# Side-chain chemistry at an antibody interface with a DUF1330 protein

A largely helical surface that mixes acidic, basic and aliphatic side chains poses a difficult problem: a binder must accommodate both kinds of charge while fitting the nonpolar patches between them. The target here, a DUF1330 domain-containing protein from Sphingosinicellaceae, presents such a surface to an antibody Fv. All structures and effects on binding are computed, and none has been tested experimentally.

Target sequence: MDSDGPHYLLVSAKVSDRAKMGAYAKALADSGLYARHGGFYRFIGQPCADMESWDGSSIVCAEFPSRSAAEAFWHSAEYQNDIKPLRDGAGTFHVALFPAAPTKATVKA

Starting design: VH: EVQLVESGGGLIQPGGSLRLSCAASGLTISENFLSWVRQAPGKGLEWVSVIYLTGRAYYADSVKGRFTISRDNSKNTLYLQMNSLRAEDTAVYYCARTTDKGFSWGQGTLVTVSS VL: DIQMTQSPSSLSASVGDRVTITCQASQDIRKFLNWYQQKPGKAPKLLIYDATKLETGVPSRFSGSGSGTDFTFTISSLQPEDIATYYCQQQYSRLVTFGQGTRLEIK

Modelled complex:
């Protein structure tokens, strides 16, 4: 069940070094690594409105087709050794993986 | 406009060493993935090496332990140090910028390894 | 390593002909396949990326299709300037590999 259906890699980031963050973002895009694991952004960036005391973080929500795809992306040697270190010192990051919400069509399909 | 210009090719005896250079303009080598790809005369393309932004490098099995990719960011130049050269290393060596859309190539430099 | 096998190794065709070249991957590479054209004495030039997408400035007579393990490159109406060797290349792995090439000649 946990390996079935879409999963969302959610990143909360507060950026303190825009140049480092930019280099990380460019390298990640140029690598094609998200796409190679079936991932794509559902949304990314700053909120368009503060509805209740938003803490200033940027959010990345990346959808993957399965739990195993998301974990393969995150734990890949390419991401961990060659891409992720580019953001060392660029800010504060919190990252977790979430399953899609159940629906009747999603759960039975 | 982006240009990659390879140099340093030439004739060398087996067991010898040679360093290839790739001068970049229109891009900053420290912000790009850069690769070497070679083509033996009359043969197909063979990927040789890539250097990542962190400086970490990866190599084809055929050249591991003999070739070293490196860069000098102050000169905006990529290098390939080739040691213990063999006849089968004879090829045109291309420098290439790598993105999620494949390679953008230089014009190549010929290395001939012959007695 | 992911092996890429092109077919045919060479072919001759007349101006105006439809030309088809195939590329087979040794494992599922999804859509991560590129096609290059290499003219004699020149560096390879990217024509198609992600199996189907034309690079900027590439004539519309060039096209690509397929996914998974089987891919096809097509020239809809062969032109004299299309004499070249064509290569497929997988970009599914960071250890990229190329097909052996298809030499295209005009009859």
């Amino acid at each position: 069940m946990d390996s079935d259906g879409p999963h969302y890699l959610l990143v909360s980031a507060k950026v303190s070094d825009r140049a480092k963050m930019g280099a990380y973002a460019k390298a990640l895009a140029d690598s094609g690594l998200y796409a190679r694991h079936g991932g794509f952004y559902r949304f990314i960036g700053q909120p368009c409105a503060d509805m209740e005391s938003w803490d200033g973080s940027s959010i990345v929500c990346a959808e993957f087709p399965s739990r195993s795809a998301a974990e393969a992306f995150w734990h890949s040697a390419e991401y961990q050794n060659d891409i992720k270190p580019l953001r060392d010192g660029a800010g504060t990051f919190h990252v977790a993986l979430f399953p899609a919400a159940p629906t009747k069509a999603t759960v039975k399909a | 406009e982006v240009q990659l210009v390879e140099s340093g090719g030439g004739l060398i005896q087996p067991g010898g060493s040679l360093r290839l250079s790739c001068a970049a303009s229109g891009l900053t080598i420290s912000e790009n993935f850069l690769s070497w790809v070679r083509q033996a005369p009359g043969k197909g393309l063979e990927w040789v090496s890539v250097i990542y932004l962190t400086g970490r490098a990866y190599y084809a099995d055929s050249v591991k332990g003999r070739f070293t990719i490196s860069r000098d960011n102050s000169k905006n130049t990529l290098y390939l140090q080739m040691n213990s050269l063999r006849a089968e290393d004879t090829a045109v060596y291309y420098c290439a910028r790598t993105t999620d859309k494949g390679f953008s190539w230089g014009q190549g430099t010929l290395v001939t390894v012959s007695s | 390593d992911i092996q890429m096998t092109q077919s045919p190794s060479s072919l001759s065709a007349s101006v105006g002909d439809r030309v088809t070249i195939t590329c087979q991957a040794s494992q599922d590479i999804r859509k991560f396949l590129n096609w290059y054209q290499q003219k004699p004495g020149k560096a390879p030039k990217l024509l198609i990326y992600d199996a189907t997408k034309l690079e900027t400035g590439v004539p519309s007579r060039f096209s690509g299709s397929g996914s998974g393990t089987d891919f096809t490159f097509t020239i809809s109406s062969l032109q004299p300037e299309d004499i070249a060797t064509y290569y497929c290349q997988q970009q599914y792995s960071r250890l990229v590999t190329f097909g052996q090439g298809t030499r295209l000649e005009i009859k």

Numbering is sequential along each chain, and binder residues are marked VH or VL. Each mutant is made from, and compared with, the best design so far.

## 1. VH position 98

Changing VH threonine 98 to valine is expected to raise affinity for the target. In CDR-H3, the threonine has no steady contact, whereas valine grazes target Asp30; VH Asp100 also comes near that like charge. These contacts hardly explain the gain. The edit is carried forward.

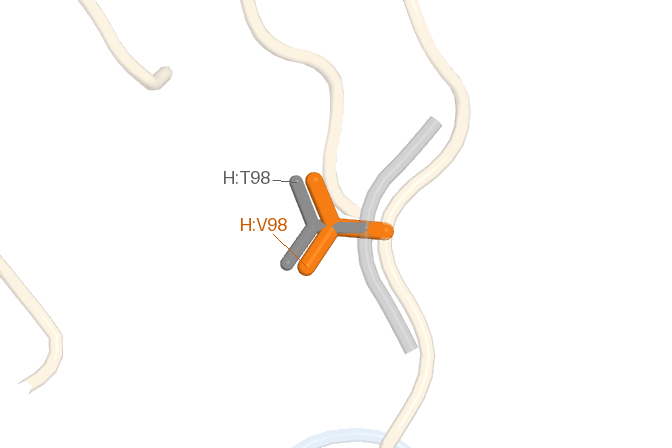
VH threonine 98 to valine, with no target residue near enough to draw; close-ups show old side chains gray, new ones orange and target residues blue. These views use one predicted model apiece and draw its polar contacts as dashes; the text counts only contacts that most of the models share.

## 2. VL positions 30 and 91

Together, VL arginine 30 to glutamine and VL glutamine 91 to glutamate seem, in the model, to hurt greatly. VL Arg30, in CDR-L1, hydrogen-bonds to the backbone of target Ala35 and Arg36, while VL Gln91 only brushes Arg36. The mutant cannot be placed reliably on the target. Shortening the arginine may break those bonds, but neither edit is isolated.

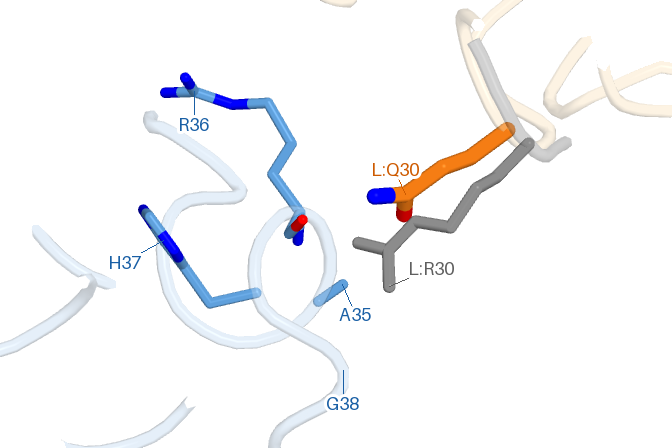
VL arginine 30 to glutamine, overlaid on the earlier pose, beside target Ala35 to Gly38.

## 3. VL position 30

With VL arginine 30 to tryptophan, the predicted hold is far looser, and no dependable binding mode emerges. A rigid indole probably cannot reproduce the reach and multiple hydrogen-bond donors that suit arginine to backbone carbonyls.

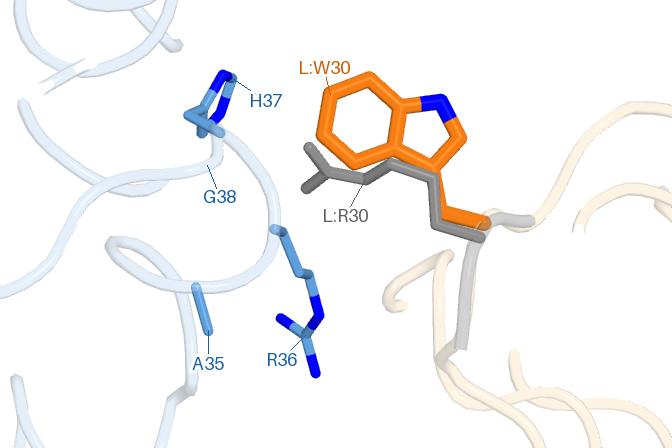
VL arginine 30 to tryptophan, beside target Ala35 to Gly38.

## 4. VH position 56

For VH arginine 56 to tyrosine, predicted affinity declines steeply. This CDR-H2 arginine lies against target Asp82 and forms a salt bridge with it. The mutant's placement is uncertain, plausibly because a neutral ring cannot compensate the carboxylate's charge.

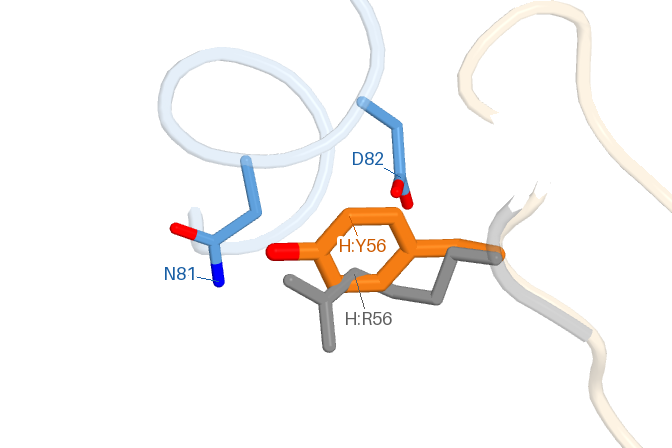
VH arginine 56 to tyrosine, overlaid on the earlier pose, beside target Asn81 and Asp82.

## 5. VH position 53 and VL position 93

Modelling VH leucine 53 to proline with VL serine 93 to threonine suggests much better binding. Proline, in CDR-H2, rests against target Leu86 as leucine does, and neither residue at VL 93 makes a lasting contact. Proline may stiffen the loop while preserving its nonpolar contact, although the credit cannot be divided. Both edits are retained.

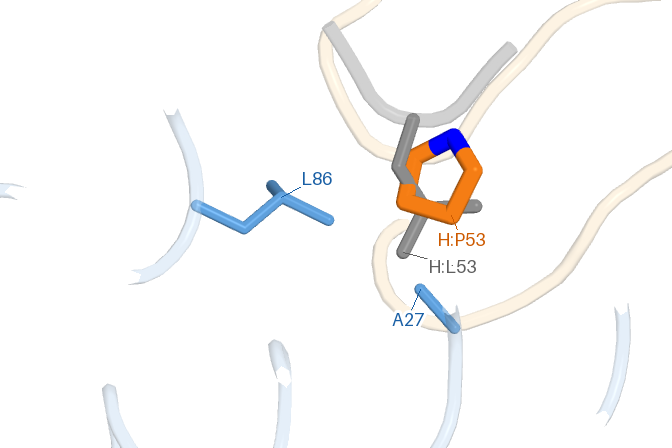
VH leucine 53 to proline, beside target Ala27 and Leu86.

## 6. VH positions 32 and 100

The mutant combining VH asparagine 32 to tyrosine with VH aspartate 100 to asparagine is predicted to be an impaired binder. The tyrosine keeps the hydrogen bond to target Lys26 and adds packing, while VH Asn100 preserves the backbone-to-backbone bond with Asp30. VH Arg97 also loses its proximity to the similarly charged Lys26. These seemingly benign changes leave the decline unexplained.

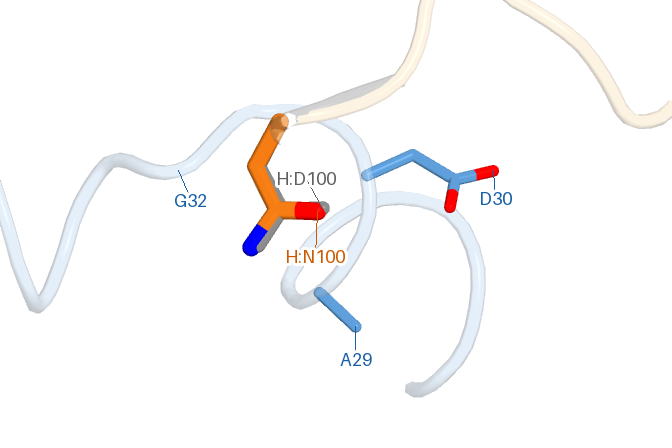
VH aspartate 100 to asparagine, beside target Ala29, Asp30 and Gly32.

## 7. VH positions 52 and 100

Changing VH tyrosine 52 to glutamate and VH aspartate 100 to tyrosine is expected to lower affinity severely. VH Tyr52 hydrogen-bonds to target Glu78 and lies against Glu78, Asp82 and Ile83; VH Asp100 bonds to Asp30 through its backbone. No credible complex results. A new carboxylate beside two target acids is a likely liability, though the other edit may contribute.

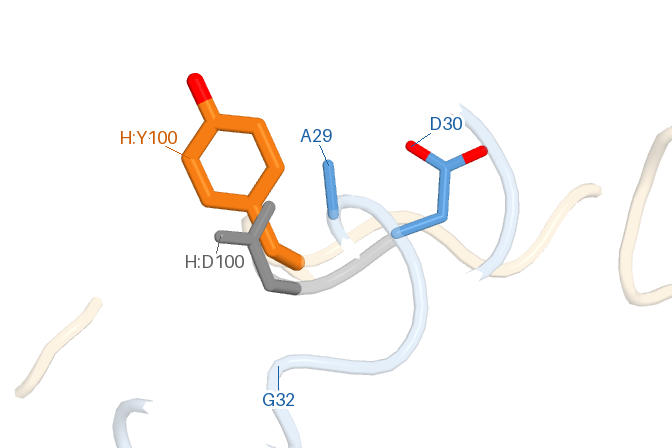
VH aspartate 100 to tyrosine, overlaid on the earlier pose, beside target Ala29, Asp30 and Gly32.

## 8. VL position 92

VL tyrosine 92 to phenylalanine seems to do little to predicted binding. Both CDR-L3 residues only skim target Arg36, so the hydroxyl appears dispensable. The edit is not adopted.

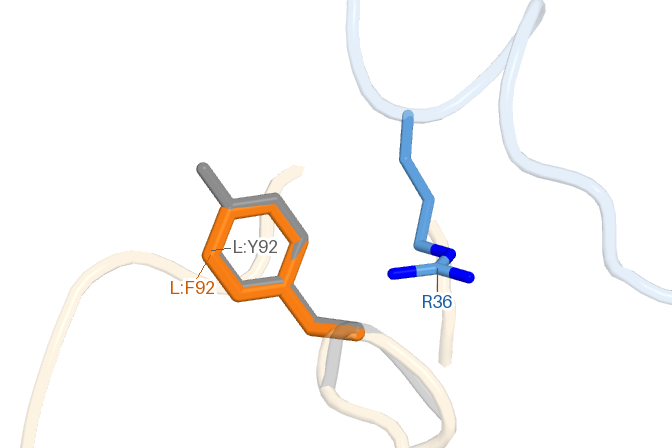
VL tyrosine 92 to phenylalanine, beside target Arg36.

## 9. VH position 54

With VH threonine 54 to tyrosine, the computed hold is much looser. The threonine fits against target Asp82 and Leu86, whereas the mutant has no trustworthy pose. The space probably cannot accept a large ring.

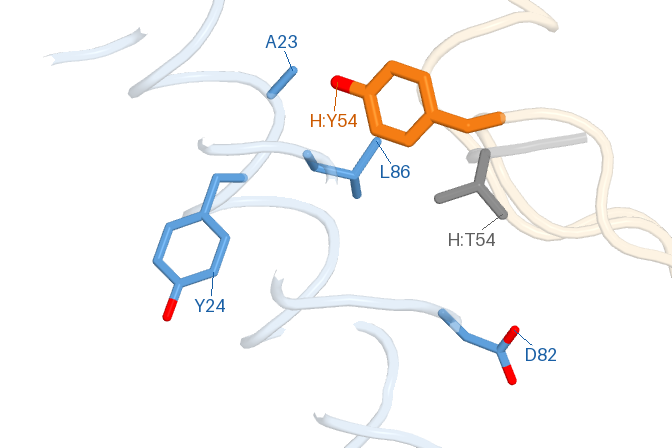
VH threonine 54 to tyrosine, overlaid on the earlier pose, beside target Ala23, Tyr24, Asp82 and Leu86.

## 10. VL position 92

For VL tyrosine 92 to arginine, predicted affinity falls far below that of the best design so far. The tyrosine's contact with target Arg36 is marginal, yet the mutant cannot be positioned with confidence. Since phenylalanine is tolerated, repulsion between the two arginines is a reasonable inference.

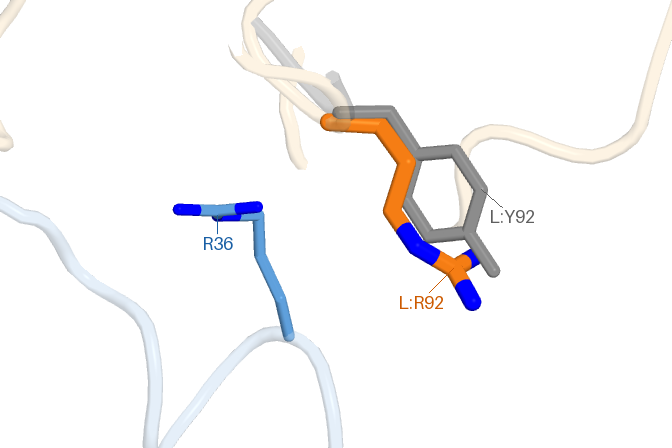
VL tyrosine 92 to arginine, overlaid on the earlier pose, beside target Arg36.

## 11. VH positions 31 and 56

Modelling VH glutamate 31 to proline with VH arginine 56 to glutamine suggests much poorer binding. The original residues respectively contact target Lys26 and pair with Asp82; the mutant's orientation is unresolved. Losing the salt bridge could suffice, but proline may also distort CDR-H1.

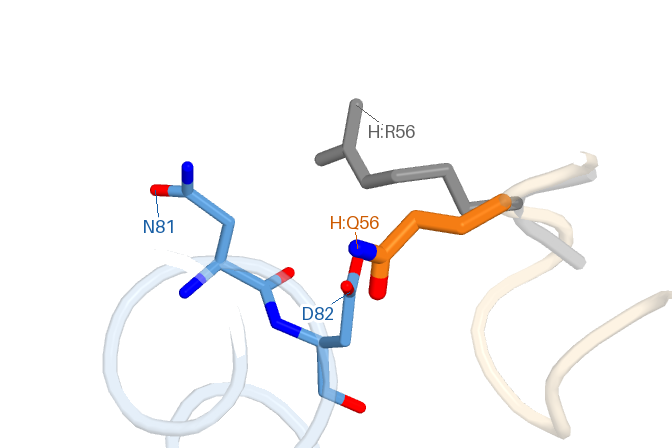
VH arginine 56 to glutamine, overlaid on the earlier pose, beside target Asn81 and Asp82.

## 12. VL position 94

The VL arginine 94 to tryptophan mutant is predicted to be a weaker binder. From CDR-L3, the arginine lies along target Glu78 and forms a second salt bridge to Asp82. Tryptophan keeps only a glancing contact with Glu78, suggesting that aromatic bulk cannot replace positive charge here.

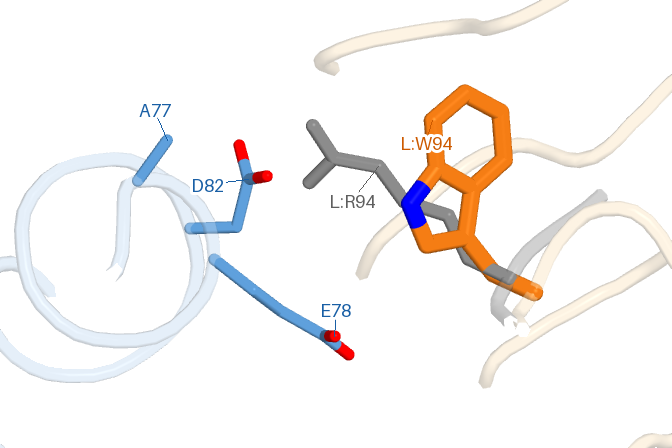
VL arginine 94 to tryptophan, beside target Ala77, Glu78 and Asp82.

## 13. VH positions 56 and 99

Changing VH arginine 56 to asparagine and VH threonine 99 to tyrosine is expected to lower affinity sharply. The edits remove a salt bridge to target Asp82 and enlarge a residue lying against Asp30, and no reliable arrangement is found. This agrees with the other replacements of VH Arg56, although crowding at VH 99 may contribute.

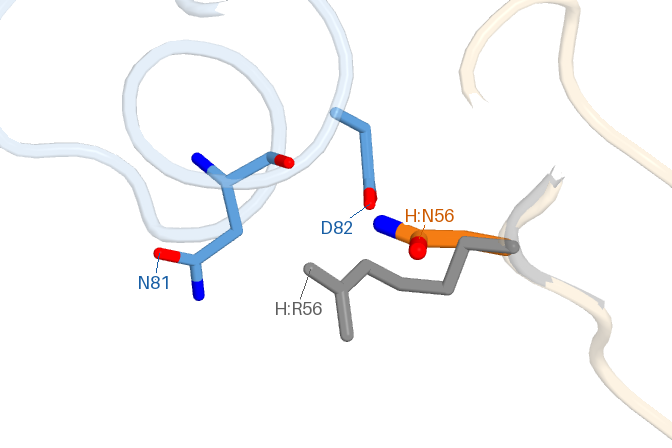
VH arginine 56 to asparagine, overlaid on the earlier pose, beside target Asn81 and Asp82.

## 14. VH position 33

VH phenylalanine 33 to isoleucine seems to help predicted binding. In CDR-H1, phenylalanine contacts target Ala27, Asp30 and Ser31. Isoleucine gives up Ala27, while VH Arg56 gains contact with Asn81. The smaller side chain may let the surfaces settle together more comfortably. This mutant becomes the best design so far.

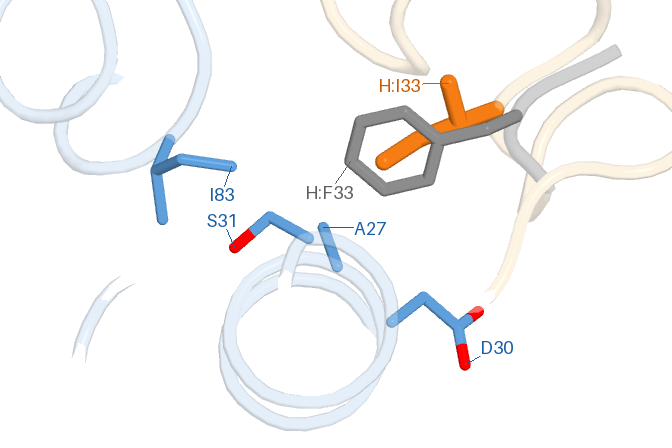
VH phenylalanine 33 to isoleucine, beside target Ala27, Asp30, Ser31 and Ile83.

## 15. VH position 52

With VH tyrosine 52 to phenylalanine, the predicted hold is looser. The ring still meets target Asp82 and Ile83, but both the hydrogen bond and the packing with Glu78 disappear. The hydroxyl therefore appears to matter as a donor to that carboxylate.

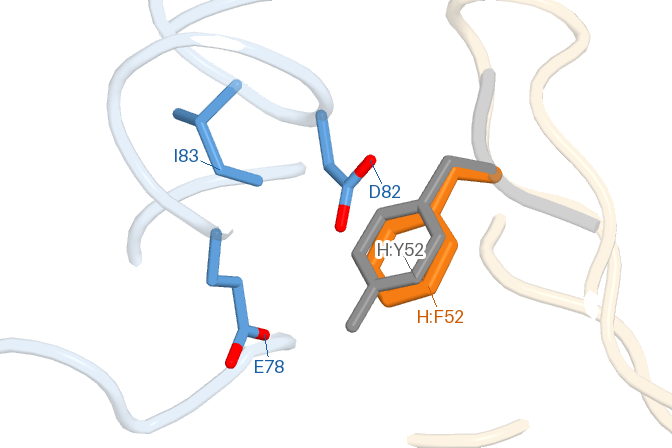
VH tyrosine 52 to phenylalanine, beside target Glu78, Asp82 and Ile83.

## 16. VL position 92

For VL tyrosine 92 to glycine, predicted affinity is about the same. In the best design so far, the tyrosine's backbone hydrogen-bonds to target Arg36; glycine makes only faint contact. Neither that bond nor the ring appears essential. Tyrosine is retained.

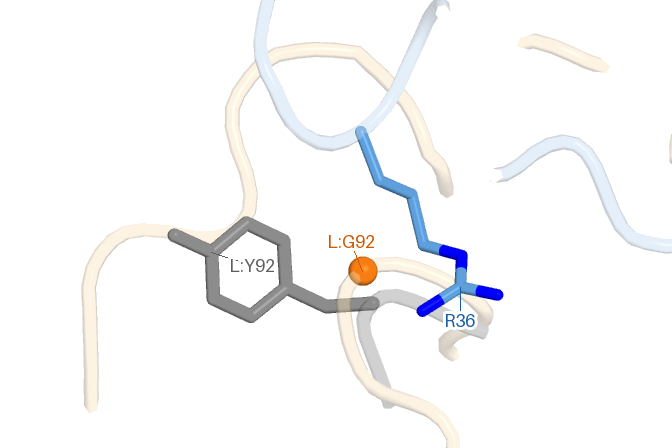
VL tyrosine 92 to glycine, beside target Arg36.

## 17. VH position 32 and VL position 92

Modelling VH asparagine 32 to tyrosine with VL tyrosine 92 to phenylalanine suggests essentially unchanged binding. VH Tyr32 trades a hydrogen bond with target Lys26 for packing, and VL Phe92 keeps the backbone bond to Arg36. Target Asp30 gains a salt bridge with VH Arg97, but loses contact with VH Thr99 and lies near VH Asp100, so the effects may cancel. Neither edit is kept. This tolerance tentatively implicates VH Asn100 in the decline of mutant 6, although the backgrounds differ.

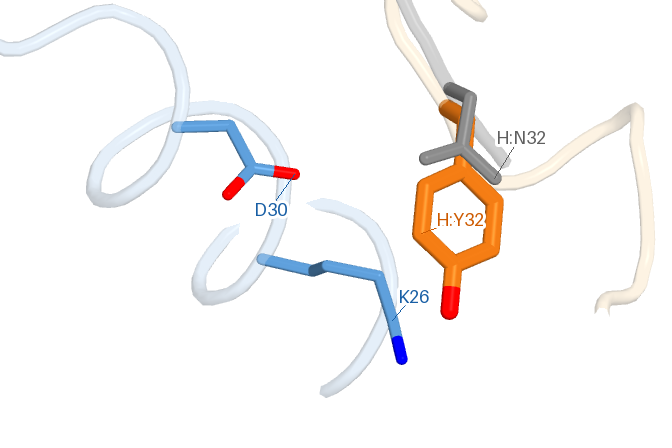
VH asparagine 32 to tyrosine, beside target Lys26 and Asp30.

## The resulting design and what the site favors

The best design overall is mutant 14, carrying VH Ile33, Pro53 and Val98 with VL Thr93. Its interface is modelled with confidence, and it is predicted to bind far better than the starting design.

Final design: VH: EVQLVESGGGLIQPGGSLRLSCAASGLTISENILSWVRQAPGKGLEWVSVIYPTGRAYYADSVKGRFTISRDNSKNTLYLQMNSLRAEDTAVYYCARVTDKGFSWGQGTLVTVSS VL: DIQMTQSPSSLSASVGDRVTITCQASQDIRKFLNWYQQKPGKAPKLLIYDATKLETGVPSRFSGSGSGTDFTFTISSLQPEDIATYYCQQQYTRLVTFGQGTRLEIK

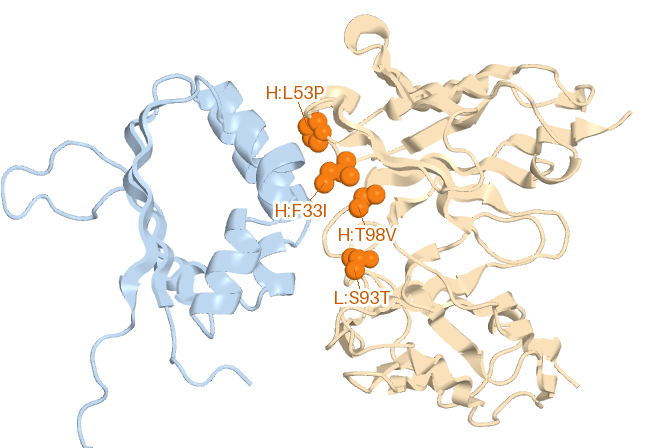
The final complex, with the target pale blue, the binder pale orange and side chains that differ from the start as orange spheres.

The predictions favor an interface anchored on target Asp82 and Glu78, with arginines at VH 56 and VL 94 supplying positive charge and VH Tyr52 supplying a ring and hydroxyl. VH Tyr58 also bonds to Asp82, though it is never varied. Near target Arg36, they favor VL Arg30 as a long donor to the backbone, while VL 92 accepts tyrosine, phenylalanine or glycine.

Elsewhere, compact side chains are preferred: isoleucine at VH 33 against target Asp30 and Ser31, threonine at VH 54 against Leu86, and valine at VH 98. Proline at VH 53 is supported only together with VL Thr93. The models argue against replacing the three anchoring arginines, removing the VH Tyr52 hydroxyl, putting a large ring at VH 54, or introducing positive charge at VL 92.